The target is an HNH endonuclease from Hyphomicrobiales, possibly a single domain of the full protein.

Target sequence: MPGTFRPKGAPSRKEQNREADDRRGSASKRGYNHRWSKARDTHLRRSPICIGCEAIGRTQAATVVDHVDPHHGDSAKFWDTSMWQSCCKWHHDSVKQQLEAMYAAGRIPLSELWLNSETAQRIATGLLG

Starting binder, an antibody Fv: VH: QVQLQESGPGLVKPSETLSLTCTVSGFGGIRIRYHWVRQAPGKGLEWLGVINIRGNSNYNTPFTSRLTISVDTSKNQFSLKLSSVTAADTAVYYCARSYNGVFEHWGQGTLVTVSS VL: EIVLTQSPDFQSVTPKEKVTITCRASQSVSVLLHWYQQKPDQSPKLLIKHADQLESGIPSRFSGSGSGTDFTLTINSLEAEDAATYYCQQVLQFPLTFGQGTKLEIK

A model of the two together, with the target as the first chain:
């Protein structure tokens, strides 16, 4: 779901007011801001192909940067770029959600949350097929 | 650092199978793709197909019935077999390696002539 | 299948002049387009990746631009060694495809 910590550079007047007033807000302190938008775009330029599609012998432009390790508001996990993966919306919404449910249930290890993992490939090919 | 080298017979008779091997200096992980591309004399580049180290492959449409690409990670090799060749299959054949869709490494190419 | 059409097919150019080669895709390829240089009896050499990113070791006189369907390779001050055939390539969807090539010769 769609939530500031330490902005770099001066925040806008609107951002300053929001930061002063908003404790609960956008609930999640997931750090969507200008820094995220720029870093996301940089990652997509460096890795522009959905890694899930790639693993199953397809090619599709990536439009999402997914956090492999569900960060749940943890800023250190959020900004760990070694755990970012480029994917298309279908892989994000269909495959990653299933992987996260399995992980939360203790059925797979963290390493299987990559969209090119064996578990991810089985889910993807099963859904397509 | 990364090196690819094509090898195989330079002459193949019509109706037979063209068989080439690309020896790589080392396979990368699952995100690395290995391609065959050919170029008929005086013509442009034609992508034939791709494989990854898990054996997931995709072939250009006109070749789906005649082309097999295989990988043998224990030998640091991937291969091409093209059956039922004709003179139209005479070309320089390249192997190539890609990451993030980018073909940064190519073999030097090997000419295969299809002739009686 | 995505067809890439290059223009011109052939161009004879004078050293130090600016050269522009275009590549038009039959449908959007986003920025998933690359440019190659190929000299006689050599394998293709990557120049520009992802539309506008100069490959390491390639002279800065080469640049790329565009997204979607219209792409341009520019050589800002042609050197004699730039005589070659140039290809664009899309990698958005299988089958991967190349343009038909543009041959540059030195006057």

The site covers the helices and loops from L44 to A61, plus a patch between N116 and Q121. Target residues have no prefix, while H: and L: mark the binder's heavy and light chains, each numbered sequentially. All structures and binding effects here are computed, not measured. Each design mutates the best one so far, called the parent sequence.

## Design 1: H:N56T/L:L32I

Does the H:N56T/L:L32I variant lose predicted affinity for the target?

Prediction: Yes, a great deal. In the parent sequence, L:L32 rests against P48, I49 and A61, while H:N56 only grazes A55, G57 and Q121. The variant cannot be placed reliably. Isoleucine branches closer to the backbone and may fit that nonpolar patch poorly, but either mutation could be responsible.

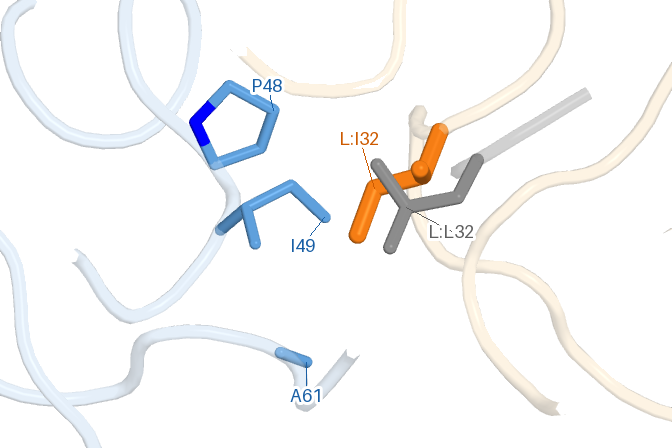
L:L32I is shown with the old side chain gray, the new one orange, and target residues P48, I49 and A61 blue. In every panel, a dashed line is a polar contact in that particular model; the discussion ignores those that don't recur across predictions.

## Design 2: H:R54Y

True or false: H:R54Y is expected to bind less tightly than the parent sequence.

Prediction: True, much less tightly. H:R54 only brushes E118 and Q121, and the tyrosine variant has no dependable pose. Positive charge near E118 may matter, but such faint contacts do not explain so large a loss.

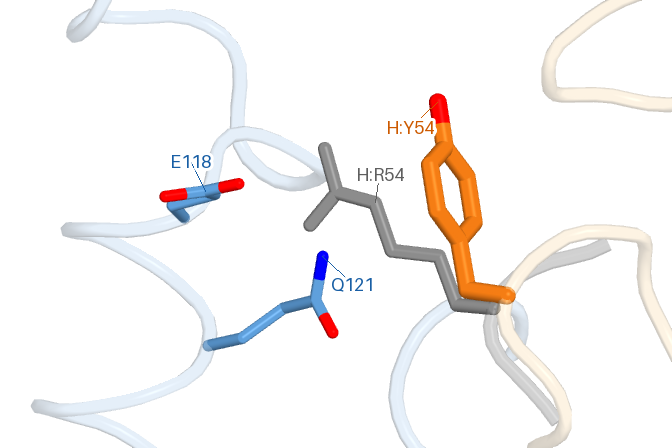
H:R54Y is overlaid on the parent pose beside E118 and Q121.

## Design 3: H:R33P

Is H:R33P an upgrade for modelled binding?

Prediction: No, it's a severe downgrade. H:R33 lies against E54 and hydrogen-bonds to the backbone of E54 and R58. With proline, the binder's placement becomes uncertain. Proline restricts the backbone and lacks an amide hydrogen, so it may distort CDR-H1.

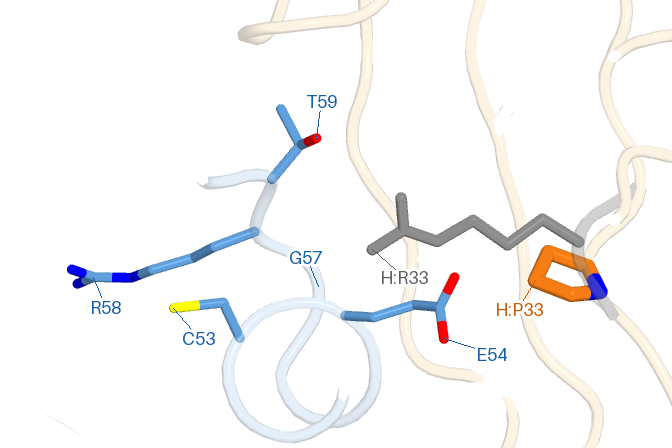
H:R33P is overlaid on the parent pose near E54, G57 and R58.

## Design 4: H:R33L

Following H:R33L, how does predicted binding compare with the parent sequence?

Prediction: It is better. Leucine keeps the packing against E54 but gives up arginine's hydrogen bonds. Elsewhere, R45 loses its salt bridge with L:D52 and its packing with L:Q53. These losses do not explain the gain, though a compact nonpolar side chain may fit more easily here, provided it leaves the backbone undisturbed. H:R33L is carried forward.

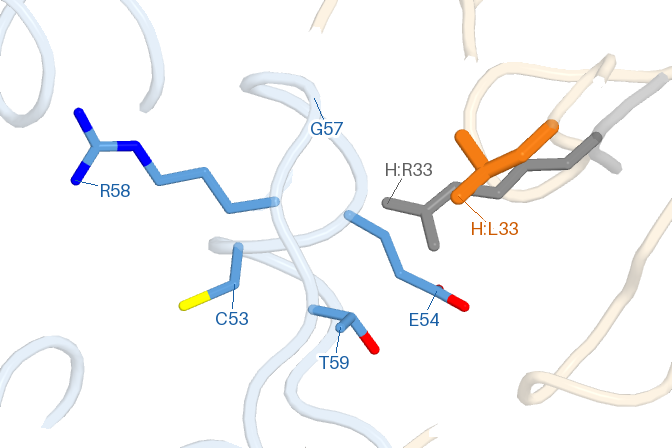
H:R33L is shown with E54, G57 and R58.

## Design 5: H:R31Y/H:N58T

Does H:R31Y/H:N58T lose computed affinity?

Prediction: Yes, the loss is large. H:R31 forms a salt bridge with E54, hydrogen-bonds to S47 and leans on I51, whereas H:N58 scarcely reaches G57 and R58. No trustworthy complex emerges. Tyrosine cannot form that salt bridge, making it the likelier culprit, though the mutations are not separated.

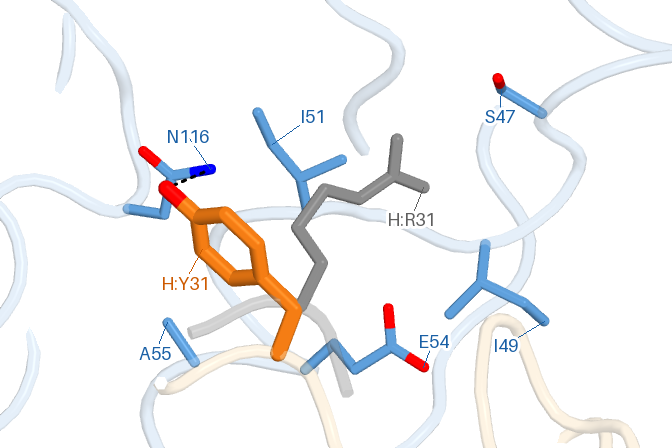
H:R31Y is shown with S47, I51 and E54.

## Design 6: H:R31T/L:V91T

True or false: H:R31T/L:V91T weakens predicted binding.

Prediction: True, and sharply. The variant has no convincing pose. Threonine is neutral and probably too short to span S47, I51 and E54 as H:R31 does. L:V91 only skims I49 and T59, but making it polar could also contribute.

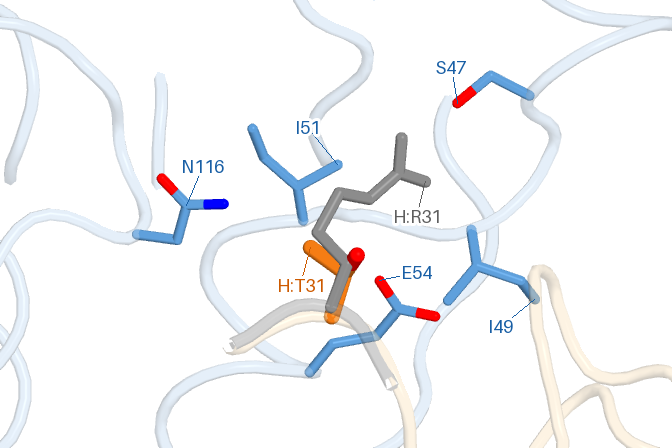
H:R31T is superimposed on the parent pose near S47, I51 and E54.

## Design 7: H:R31H

Is H:R31H a predicted upgrade over the parent sequence?

Prediction: No, it's a major downgrade. Replacing this arginine alone is enough to leave the complex uncertain. Histidine can hydrogen-bond, but it is shorter and mostly uncharged, suggesting that the contacts with S47, I51 and E54 need arginine's reach and charge.

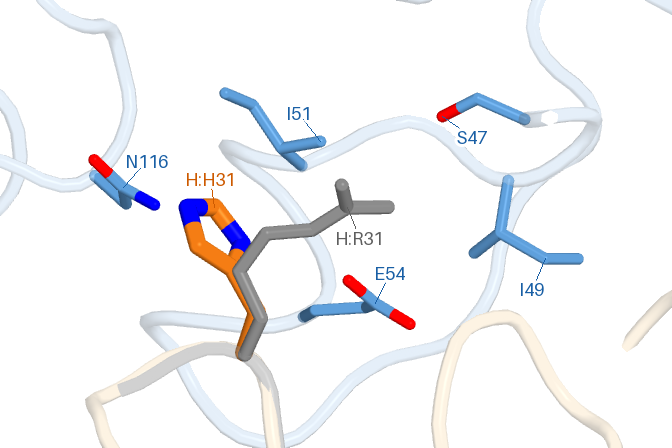
H:R31H is overlaid on the parent pose beside S47, I51 and E54.

## Design 8: H:N52Y/L:H50M

After H:N52Y/L:H50M, how does modelled binding compare?

Prediction: It is far worse. In the parent sequence, H:N52 hydrogen-bonds to the A55 backbone and L:H50 sits against P48. The variant cannot be positioned with confidence. Tyrosine may crowd the target backbone, or methionine may replace the histidine ring poorly.

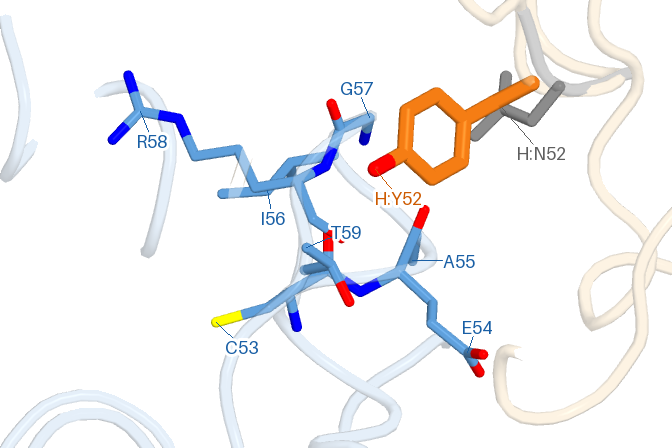
H:N52Y is superimposed on the parent pose near E54, A55 and I56.

## Design 9: H:R54Y with H:L33 present

Does H:R54Y lose predicted affinity now that the parent sequence carries H:L33?

Prediction: Yes, affinity is lost. In this background, H:R54 hydrogen-bonds to Q121 and the N116 backbone and lies along E118. Tyrosine manages only packing against Q121. Its rigid, neutral ring seems a poor substitute for a flexible side chain with several hydrogen-bond donors.

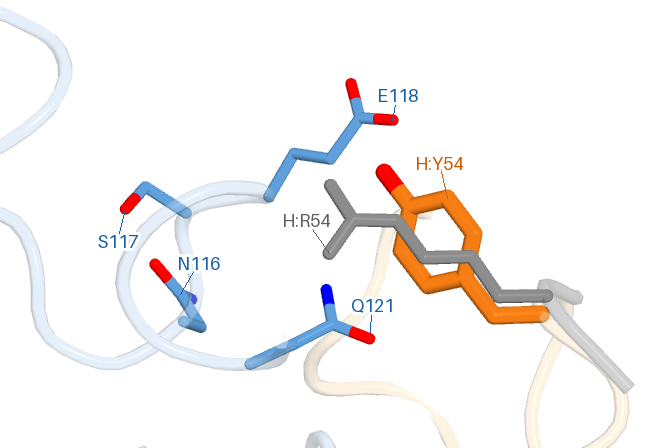
H:R54Y is shown with N116, E118 and Q121.

## Design 10: H:R31D/L:L92W

True or false: H:R31D/L:L92W is expected to bind less tightly.

Prediction: True, far less tightly. No reliable binding mode appears. Aspartate replaces the salt-bridge partner of E54 with a like charge, which probably repels it. Tryptophan may also be too bulky where L:L92 meets A61, and the two effects cannot be told apart.

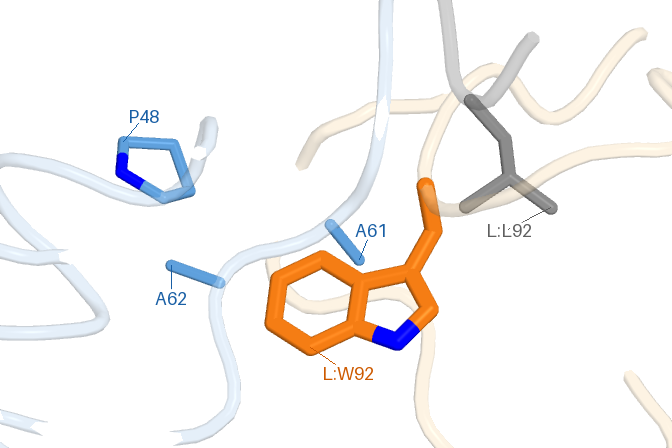
L:L92W is shown with P48, A61 and A62.

## Design 11: H:R54H/H:N58T

Is H:R54H/H:N58T an upgrade for computed binding?

Prediction: No, it's a steep downgrade. The variant's position on the target is unclear. Histidine probably cannot link N116, E118 and Q121 as arginine does. H:N58 has only marginal contact with G57 and R58, but H:N58T is never tested alone and may share the blame.

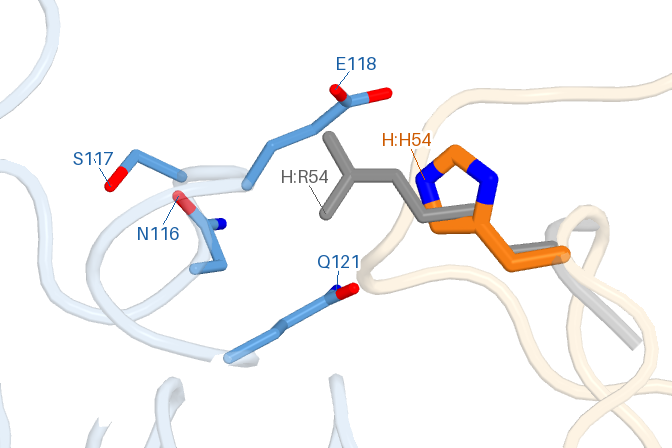
H:R54H is overlaid on the parent pose beside N116, E118 and Q121.

## Design 12: L:Q53A/L:F94W

Following L:Q53A/L:F94W, how does predicted binding compare?

Prediction: It is much better. L:F94 packs against G57, R58 and T59. Tryptophan keeps the R58 contact, and its backbone now hydrogen-bonds to that of T59. Alanine gives up L:Q53's faint touch on R45, while H:N56 gains a hydrogen bond to Q121. The binder may be seated more favorably overall, but neither mutation can take sole credit. Both are carried forward.

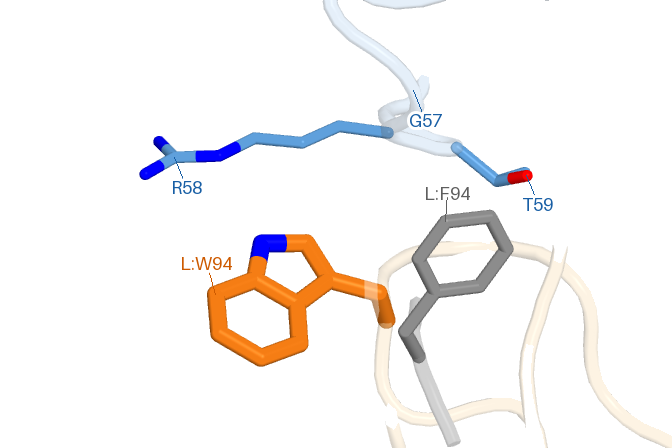
L:F94W is shown with G57, R58 and T59.

## Design 13: L:V31Y/L:W94D

Does L:V31Y/L:W94D lose modelled affinity?

Prediction: No, it gains a great deal. L:V31 has no consistent target contact, whereas tyrosine reaches R45 and P48 and hydrogen-bonds to the L44 backbone. L:D94 retains tryptophan's contacts, adding packing against T59 and another hydrogen bond to its backbone. H:N58 also settles against R58. Tyrosine's length and aspartate's ability to accept a hydrogen bond may both help, though their shares are unknown. Both join the parent sequence.

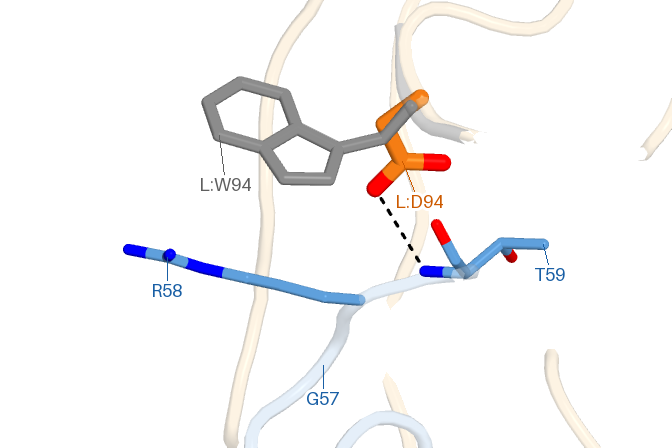
L:W94D is shown with G57, R58 and T59.

## Design 14: H:N52R/L:D94I

True or false: H:N52R/L:D94I loosens predicted binding.

Prediction: True, by a wide margin. H:N52 hydrogen-bonds to the backbone of E54 and A55, where arginine may be too long. Isoleucine's side chain cannot reproduce L:D94's hydrogen bond to T59. With two mutations and no dependable pose, both explanations remain tentative.

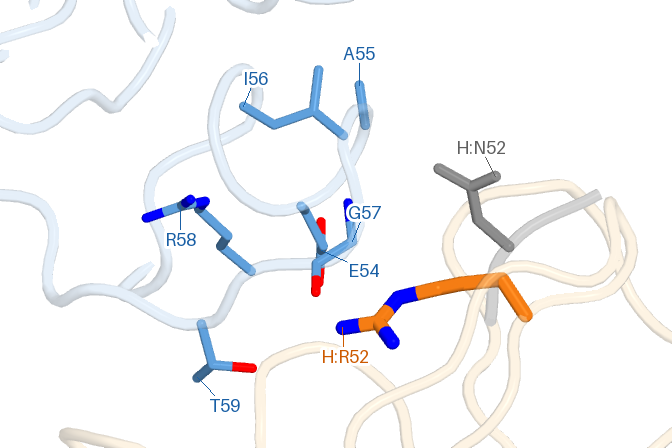
H:N52R is shown with E54, A55 and I56.

## Design 15: H:N52D

Is H:N52D a predicted upgrade?

Prediction: No, it's a downgrade. Aspartate loses the hydrogen bonds to the E54 and A55 backbone and hardly contacts either residue. New packing between H:N58 and G57 does not compensate. Since size changes little, the likely cause is chemical: asparagine can donate hydrogen bonds to backbone carbonyls, while negatively charged aspartate cannot.

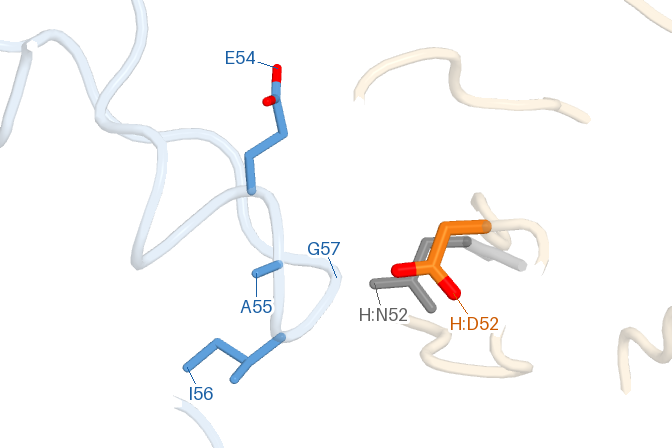
H:N52D is shown with E54, A55, I56 and G57.

## What this target wants

Design 13 is the best overall, with far better predicted binding than the start. Its net mutations are H:R33L/L:V31Y/L:Q53A/L:F94D.

Final sequence: VH: QVQLQESGPGLVKPSETLSLTCTVSGFGGIRILYHWVRQAPGKGLEWLGVINIRGNSNYNTPFTSRLTISVDTSKNQFSLKLSSVTAADTAVYYCARSYNGVFEHWGQGTLVTVSS VL: EIVLTQSPDFQSVTPKEKVTITCRASQSVSYLLHWYQQKPDQSPKLLIKHADALESGIPSRFSGSGSGTDFTLTINSLEAEDAATYYCQQVLQDPLTFGQGTKLEIK

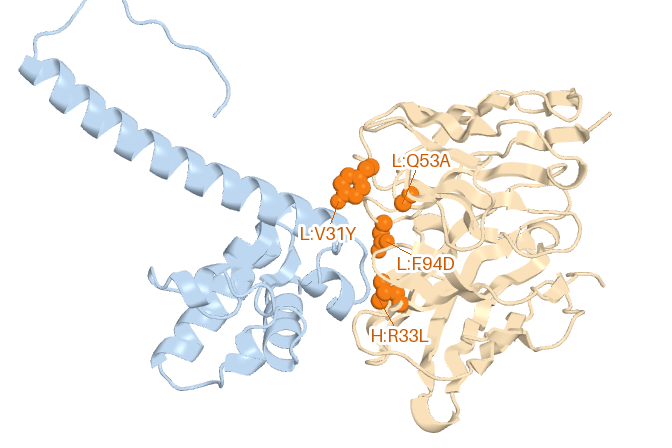
The final complex shows the target in pale blue and the binder in pale orange, with side chains that differ from the start as orange spheres.

On the heavy chain, the predictions favor two arginines facing acidic residues. In the confidently modelled final complex, H:R31 forms a salt bridge with E54 and H:R54 with E118, and both add hydrogen bonds. They also favor leucine at H:33, against E54, and a small hydrogen-bond donor, asparagine, at H:52. H:N56 adds hydrogen bonds to A55 and Q121.

On the light chain, the evidence comes from paired mutations and is less specific. It favors tyrosine at L:31 reaching L44, R45 and P48, leucines at L:32 and L:92 against A61, and a short acceptor, aspartate, at L:94 beside the T59 backbone.

The predictions argue against neutral or acidic replacements for H:R31, tyrosine or histidine at H:54, proline at H:33, and bulky or charged side chains at H:52. Much of this site is exposed backbone, which appears to suit side chains that bring a matching donor or acceptor to the appropriate distance.